# Fitting an antibody to an arginine-edged hydrophobic patch

How do you grip a greasy patch surrounded by positive charge? This site offers leucine, proline and valine side chains and exposed backbone, with arginines around the edge. A binder must cover the nonpolar surface while accommodating the polar groups beside it.

The target is a ribosomal protein eL8/eL30/eS12/Gadd45 domain-containing protein from an unclassified Gemmatimonadota bacterium, possibly just one domain of it. The binder is an antibody Fv. Every structure and binding effect here is computed, and none is measured.

Target sequence: MTDAVTRLLGLGLRARRVVLGVAGVRARLQRGRLACVVLAADASPRTRDKVERLALARGVPVVRGPAAERLGAGLGRAAVQAVGVADAGLARGLVASSGG

Starting design: VH: EVQLQESGPSLVKPSQTLSLTCSVTGDSIRFDIWSWIRKFPGNKLEYMGYIQVEGRTNYHPSLKSRISITRDTSKNQYYLQLNSVTTEDTATYYCARLPPDYWGQGTSVTVSS VL: DIVLTQSPATLSVTPGDSVSLSCRASQSVSDLLHWYQQKSHESPRLLIKYATQSVSGIPSRFSGSGSGTDFTLSINSVETEDFGMYFCQQRNPLPFTFGGGTKLEIK

Predicted structure:
Amino acid sequence: MTDAVTRLLGLGLRARRVVLGVAGVRARLQRGRLACVVLAADASPRTRDKVERLALARGVPVVRGPAAERLGAGLGRAAVQAVGVADAGLARGLVASSGG
Amino acid sequence: EVQLQESGPSLVKPSQTLSLTCSVTGDSIRFDIWSWIRKFPGNKLEYMGYIQVEGRTNYHPSLKSRISITRDTSKNQYYLQLNSVTTEDTATYYCARLPPDYWGQGTSVTVSS
Amino acid sequence: DIVLTQSPATLSVTPGDSVSLSCRASQSVSDLLHWYQQKSHESPRLLIKYATQSVSGIPSRFSGSGSGTDFTLSINSVETEDFGMYFCQQRNPLPFTFGGGTKLEIK
Repeated sequence: MTDAVTRLLGLGLRARRVVLGVAGVRARLQRGRLACVVLAADASPRTRDKVERLALARGVPVVRGPAAERLGAGLGRAAVQAVGVADAGLARGLVASSGG
Repeated sequence: EVQLQESGPSLVKPSQTLSLTCSVTGDSIRFDIWSWIRKFPGNKLEYMGYIQVEGRTNYHPSLKSRISITRDTSKNQYYLQLNSVTTEDTATYYCARLPPDYWGQGTSVTVSS
Repeated sequence: DIVLTQSPATLSVTPGDSVSLSCRASQSVSDLLHWYQQKSHESPRLLIKYATQSVSGIPSRFSGSGSGTDFTLSINSVETEDFGMYFCQQRNPLPFTFGGGTKLEIK
């Protein structure tokens, strides 16, 4: 059940509270300015390692999102493998919705 | 302010299972990444593993066959289970949030006949 | 596993001295290295995160430097409350590992 996740990310995107894409997410993790990361369910092993290792090193939880194509579509984009969430309240909502 | 408190037996016999509880107050364990770390006699620290969102875990490879970390979000507690202990598992055990920026006080566990 | 070698094992100093503690990694850990202090009968306390970054509530006399394989914790003008054990920890790659510690003691 990832409809709640894509809905919350859409709200975050309109509020400029998210960053899209692996490179952007990794850059923001270097600065310690993310509350969580949403990683596409079908992210490649290389992408998963690059993002999850850095997020874990920074103490930033990783939420399992929908497949990259669906994640992108919910955000008005093509396939998106990673989304960074800067807002703590939004991050808590995403984590609560992902508990299944 | 987040606080962590370890609890469990101080003495466990070899071959038994060590079970410890970390009780967390000040924030929900549903968020963030929660870990177990132990300190051996002689001041050697070992990172044992973590549990994070969605209940996903990662364990130190040397412990993978006998360690389990679980949680109960309704009690705001997470747990360490270490099977088949030996005297080499004698240590002070800490729970901590990653990066460890909040540590419990530690609980001393002796494995002895 | 990444081995972190801390030196010296023991450092005896008088309050007011400035000291440097070394942590050397067996391979590069980038800037993903933390420093902890542990006093007798207490939990470890995070002093420096990500090699060089200050931590809220930690006195400014503590500072960190280095990247890659060679890291230093500096204490300018040691105070009596600073005596205890100091550990480095790396977080890249798994499993996370700690150094063997440096004991800072009164001369």

Numbering runs sequentially along each chain, without an antibody numbering scheme. Binder residues are labelled VH or VL, and unlabelled residues are the target's. Each variant is made from, and compared with, the best design so far.

## 1. VL F96Y

Q: VL Phe96, in CDR-L3, rests against Leu56. What is the predicted verdict on F96Y?

A: Detrimental, so the starting design stays. The variant has no reliable pose to inspect, but a hydroxyl may be costly to bury beside a leucine.

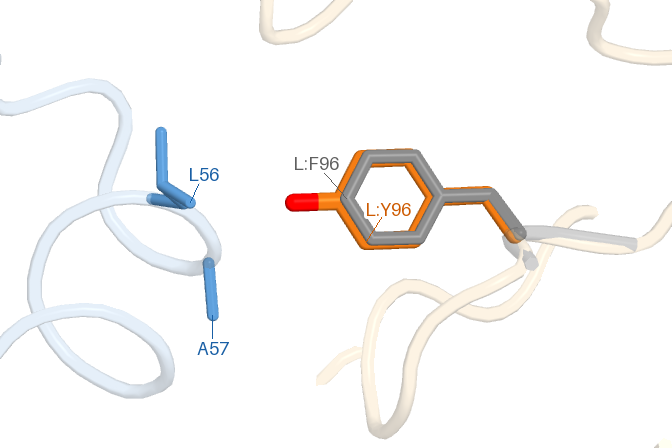
VL F96Y near Leu56 and Ala57, with the old side chain gray, the new one orange and target residues blue. Dashes in these pictures mark polar contacts in a single prediction; a bond that most other predictions lack is treated as absent in the text.

## 2. VH E54Q

Q: VH Glu54, in CDR-H2, lies against Arg64 and hydrogen-bonds to its backbone and to Ser98. Does E54Q raise, lower or preserve predicted binding?

A: It raises it greatly, and becomes the best design so far. VH Gln54 keeps both Arg64 contacts, drops the Ser98 bond and adds packing against Val63. The glutamate had no salt bridge with Arg64, so a neutral amide probably does the same job at a lower cost of shedding water.

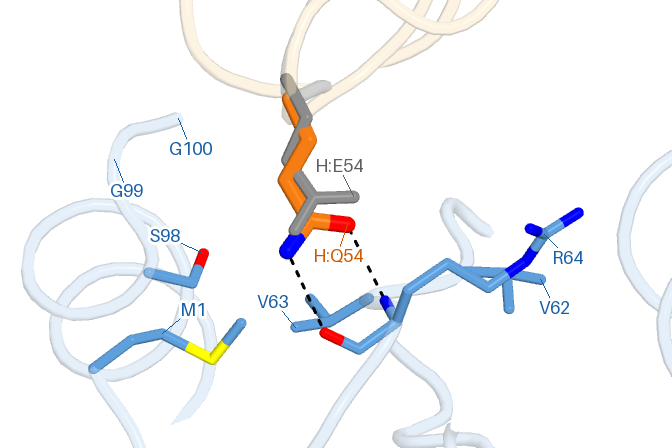
VH E54Q with Val63, Arg64 and Ser98.

## 3. VH F31E

Q: VH Phe31, in CDR-H1, lies against Arg92 and Val95. How does F31E affect computed affinity?

A: Affinity falls sharply, and the variant cannot be placed with confidence. Although glutamate could in principle pair with Arg92, it probably cannot replace a broad nonpolar ring.

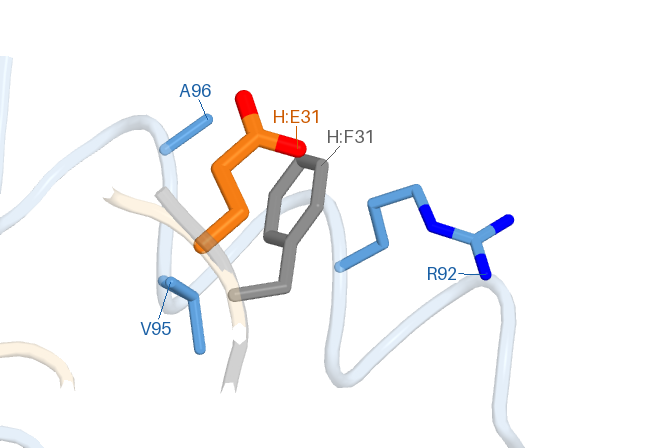
VH F31E with Arg92, Val95 and Ala96.

## 4. VL R91I

Q: VL Arg91, in CDR-L3, touches Ala57 and hydrogen-bonds to the backbones of Leu56 and Ala57. Does R91I make a weaker predicted binder?

A: No, binding is about unchanged, and the mutation is not kept. VL Ile91 still touches Ala57, but both hydrogen bonds go, as does the salt bridge from VL Asp31 to Arg58. Those polar contacts apparently add little net benefit.

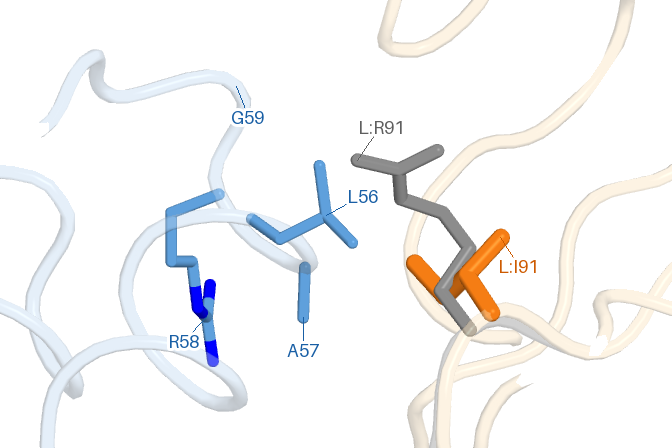
VL R91I with Leu56, Ala57 and Arg58.

## 5. VH I33M

Q: VH Ile33, in CDR-H1, covers Leu56, Gly59 and Pro61. Does I33M undermine the modelled binding of the best design so far?

A: Yes, it does. VH Met33 keeps Leu56 and Gly59 but trades Pro61 for Val60. Losing the proline contact may matter, as may the cost of immobilizing a more flexible side chain.

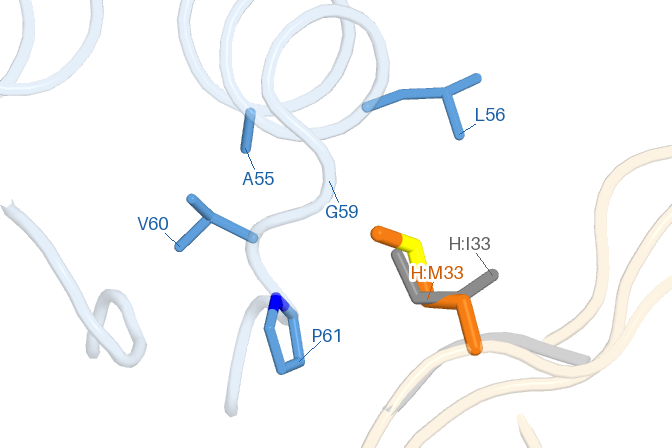
VH I33M with Leu56, Gly59, Val60 and Pro61.

## 6. VL L94F

Q: VL Leu94, in CDR-L3, also contacts Leu56. What is the computed verdict on L94F?

A: Neutral, so leucine stays. VL Phe94 makes no consistent contact with the target, which suggests the original contact carries little weight.

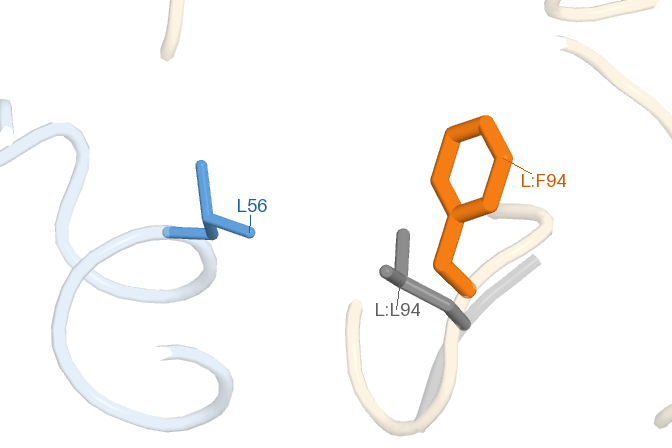
VL L94F with Leu56.

## 7. VL D31E

Q: VL Asp31, in CDR-L1, forms a salt bridge with Arg58. Does D31E raise, lower or preserve predicted binding?

A: It roughly preserves it, and is not adopted. The longer acid still pairs with Arg58, and VL Asn92 gains a hydrogen bond to Arg53. Arginine's flexibility probably accommodates either length.

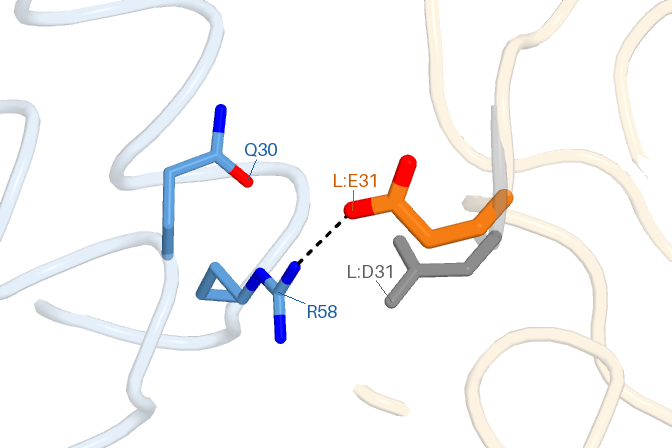
VL D31E with Gln30 and Arg58.

## 8. VH F31S

Q: What does F31S, replacing the VH ring that sits against Arg92 and Val95, do to expected affinity?

A: Affinity decreases. VH Ser31 only grazes Pro61 and Arg92, and VH Arg30 loses contact with Ala96. A new salt bridge from VH Asp32 to Arg33 apparently cannot make up for the missing packing.

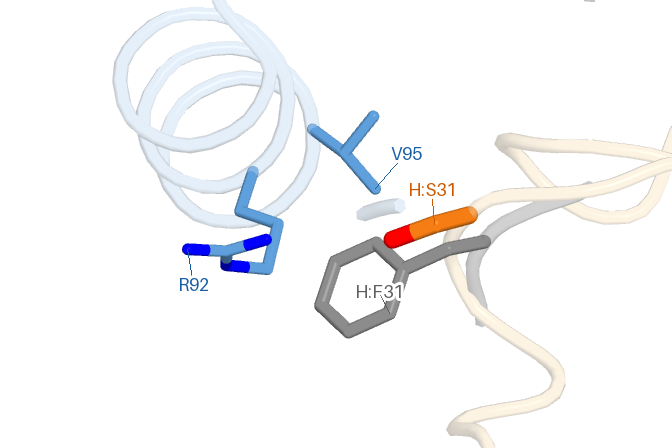
VH F31S with Arg92 and Val95.

## 9. VL R91E

Q: R91E reverses the charge of VL Arg91, which touches Ala57 and bonds to the Leu56 and Ala57 backbones. Is the variant predicted to bind more weakly?

A: Yes, much more weakly. VL Glu91 pairs with Arg58, but the binder adopts a different pose. Since isoleucine is tolerated, the likely trouble is the acid itself, which would face backbone carbonyls in the original arrangement.

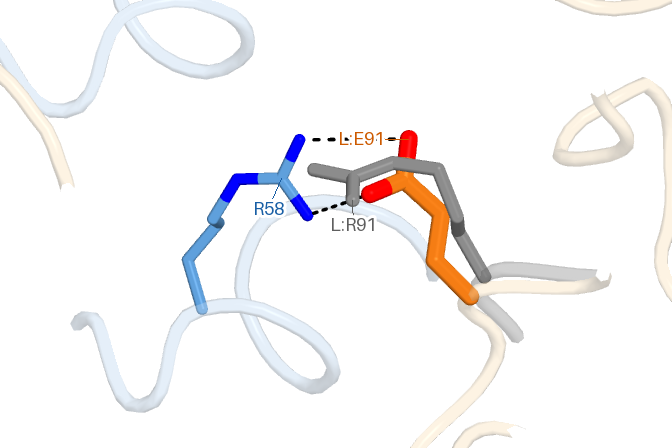
VL R91E with Arg58, the earlier binder superimposed on the variant's pose.

## 10. VH R56Y

Q: In the best design so far, VH Arg56 of CDR-H2 pairs with Glu52, bonds to the Val62 backbone and lies against Arg64 despite their like charges. Does R56Y undermine predicted binding?

A: Yes, it undermines it. VH Tyr56 retains only the packing against Arg64. Removing the repulsion seems worth less than the salt bridge and hydrogen bond together.

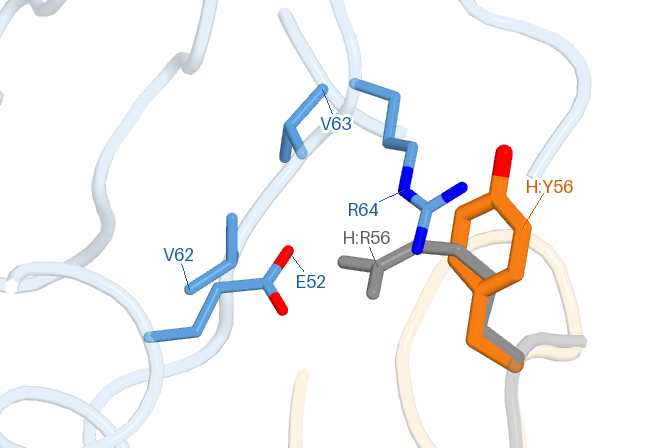
VH R56Y with Glu52, Val62 and Arg64.

## 11. VH I33F

Q: What is the modelled verdict on I33F, where VH Ile33 meets Leu56, Gly59 and Pro61?

A: Neutral, and isoleucine remains. VH Phe33 keeps all three contacts and adds Val60, while VL Arg91 stops packing against Ala57. Unlike methionine, the ring holds on to Pro61, which may be why it is tolerated.

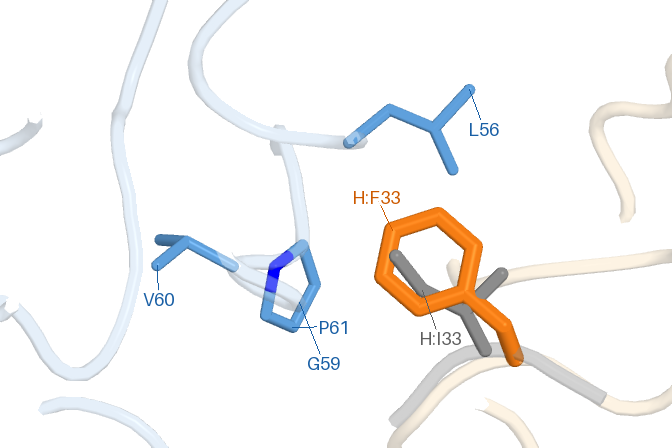
VH I33F with Leu56, Gly59, Val60 and Pro61.

## 12. VH F31L

Q: F31L puts an aliphatic side chain where VH Phe31 contacts Arg92 and Val95. Does it raise, lower or preserve computed binding?

A: It lowers it. VH Leu31 settles against Pro61 and Ala91 instead, and VH Arg30 leaves Ala96. Hydrophobicity alone seems insufficient: spanning Arg92 and Val95 probably takes the ring's size and flat face.

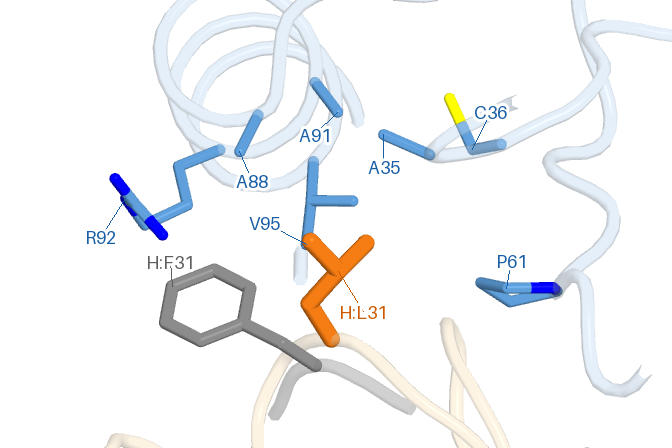
VH F31L with Pro61, Ala91, Arg92 and Val95.

## 13. VH D32K

Q: VH Asp32, in CDR-H1, has no stable contact with the target. What is the effect of D32K on predicted affinity?

A: Affinity decreases. VH Lys32 brings positive charge close to Arg92. VH Gln54 gains contact with Gly100, but VH Arg30 loses Ala96, VH Ile33 loses Leu56, and VL Arg91 loses its bond to the Leu56 backbone. Repulsion plausibly unsettles the wider interface.

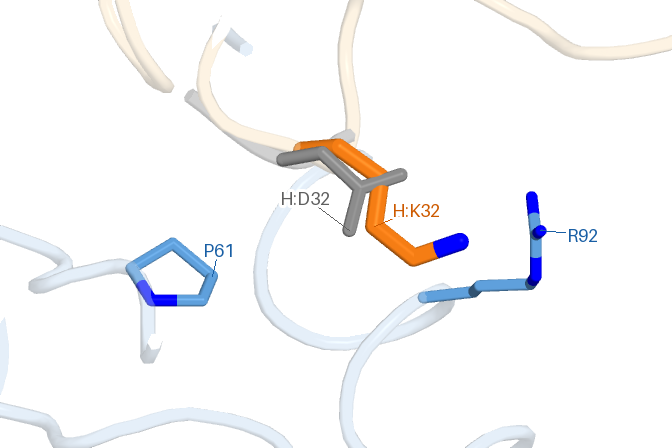
VH D32K with Pro61 and Arg92.

## 14. VL L94M

Q: Does L94M, at the VL leucine touching Leu56, make a weaker binder in the model?

A: No, binding is essentially unchanged, and the variant is set aside. VL Met94 just brushes Leu56, VH Pro99 gains contact with Gly59, and VL Arg91 loses its Leu56 backbone bond. As with phenylalanine, close packing here looks optional.

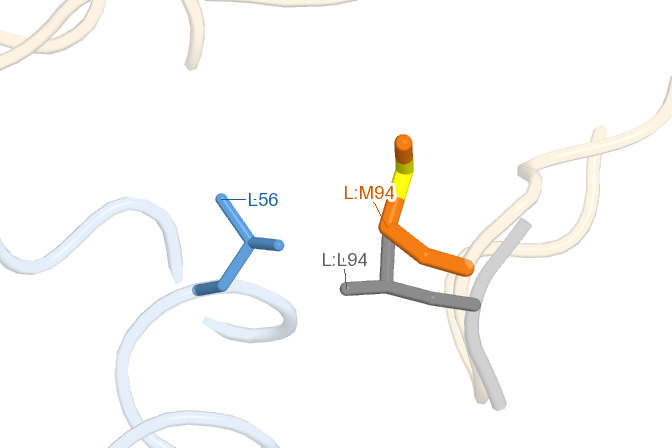
VL L94M with Leu56.

## 15. VH Y50K

Q: VH Tyr50, in CDR-H2, presses against Leu56. Does Y50K undermine the expected binding?

A: Yes, severely. No dependable pose emerges, so the reason rests on chemistry: lysine removes an aromatic surface and probably brings an unpaired charge to a hydrophobic patch.

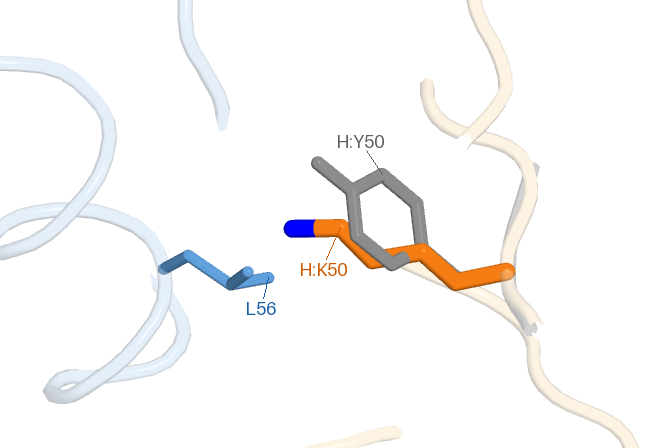
VH Y50K with Leu56, the variant superimposed on the earlier design's pose.

## 16. VL D31N

Q: D31N removes the charge through which VL Asp31 pairs with Arg58. What is the predicted verdict?

A: Neutral, so aspartate stays. VL Asn31 makes only faint contact with Arg58, VL Leu94 leaves Leu56, and VH Arg30 gains a bond to the Gly100 backbone. The salt bridge appears dispensable, perhaps because water competes for both partners.

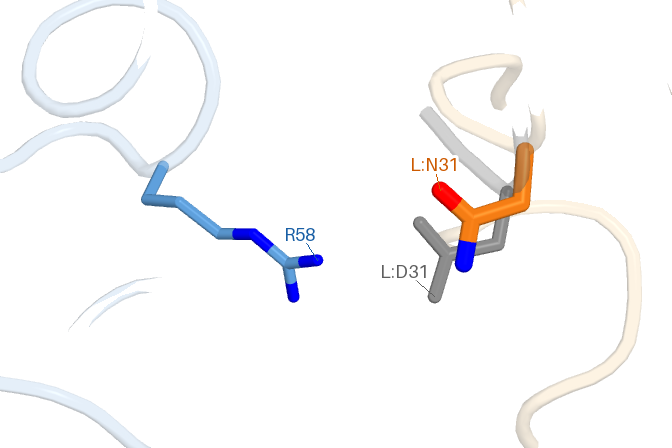
VL D31N with Arg58.

## 17. VL N92D

Q: VL Asn92, in CDR-L3, makes no lasting contact with the target. Does N92D raise, lower or preserve modelled binding?

A: It raises it, and joins VH E54Q in the best design so far. VL Asp92 forms a salt bridge with Arg53, although VH Arg56 loses its own with Glu52. The gain likely comes from engaging a free arginine with almost no change in side-chain shape.

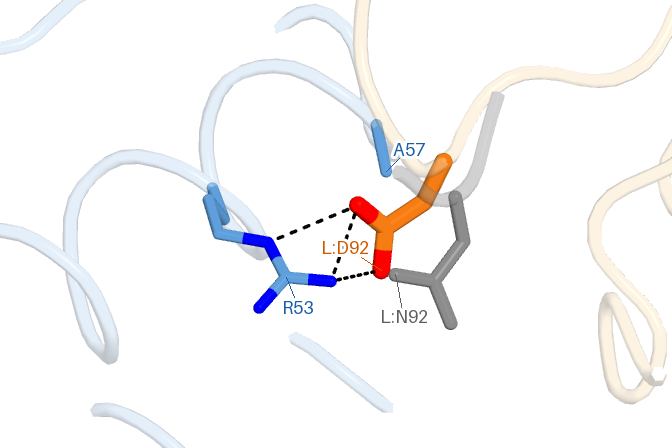
VL N92D with Arg53 and Ala57.

## 18. VH P99S

Q: VH Pro99, in CDR-H3, does not consistently touch the target. How does P99S affect computed affinity?

A: Affinity increases, and the mutation is carried forward. VH Ser99 packs against Gly59, while VL Arg91 gives up both backbone hydrogen bonds. Removing proline's constraint may let the loop settle against the target, though the contacts alone do not establish this.

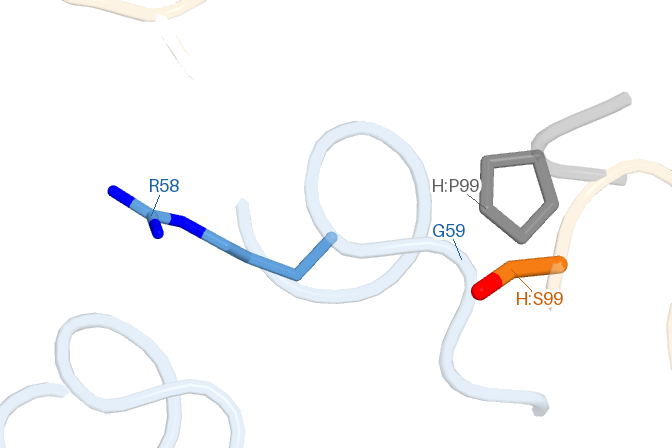
VH P99S with Arg58 and Gly59.

## What this target wants

The best design overall carries VH E54Q/P99S and VL N92D. It is predicted to bind far better than the starting design, with a confidently modelled interface.

Final design: VH: EVQLQESGPSLVKPSQTLSLTCSVTGDSIRFDIWSWIRKFPGNKLEYMGYIQVQGRTNYHPSLKSRISITRDTSKNQYYLQLNSVTTEDTATYYCARLSPDYWGQGTSVTVSS VL: DIVLTQSPATLSVTPGDSVSLSCRASQSVSDLLHWYQQKSHESPRLLIKYATQSVSGIPSRFSGSGSGTDFTLSINSVETEDFGMYFCQQRDPLPFTFGGGTKLEIK

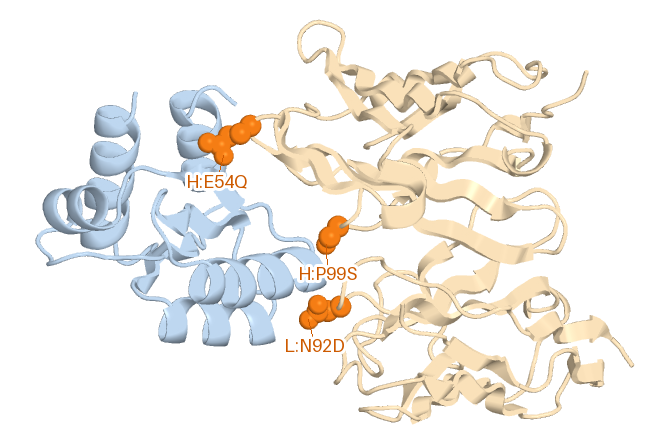
The final complex, with the target pale blue, the binder pale orange and side chains that differ from the start as orange spheres.

The predictions favor a nonpolar core: VH Tyr50 and VL Phe96 against Leu56, isoleucine or phenylalanine at VH 33 over Gly59 and Pro61, and VH Phe31 across Arg92 and Val95. Along the target's strand, they favor neutral VH Gln54 at Val63 and Arg64, and VH Arg56 bonding to the Val62 backbone. They also prefer an acid at VL 92 for Arg53 and serine over proline at VH 99 beside Gly59. VL 31 and VL 94 tolerate the replacements tried.

The computed results argue against charge at VH 31 or VH 50, an extra hydroxyl at VL 96, methionine at VH 33, lysine at VH 32 near Arg92, and an acid at VL 91. A nearby arginine is not reason enough to add an acid: the predictions reward one where it finds a partner and leaves the core packing in place.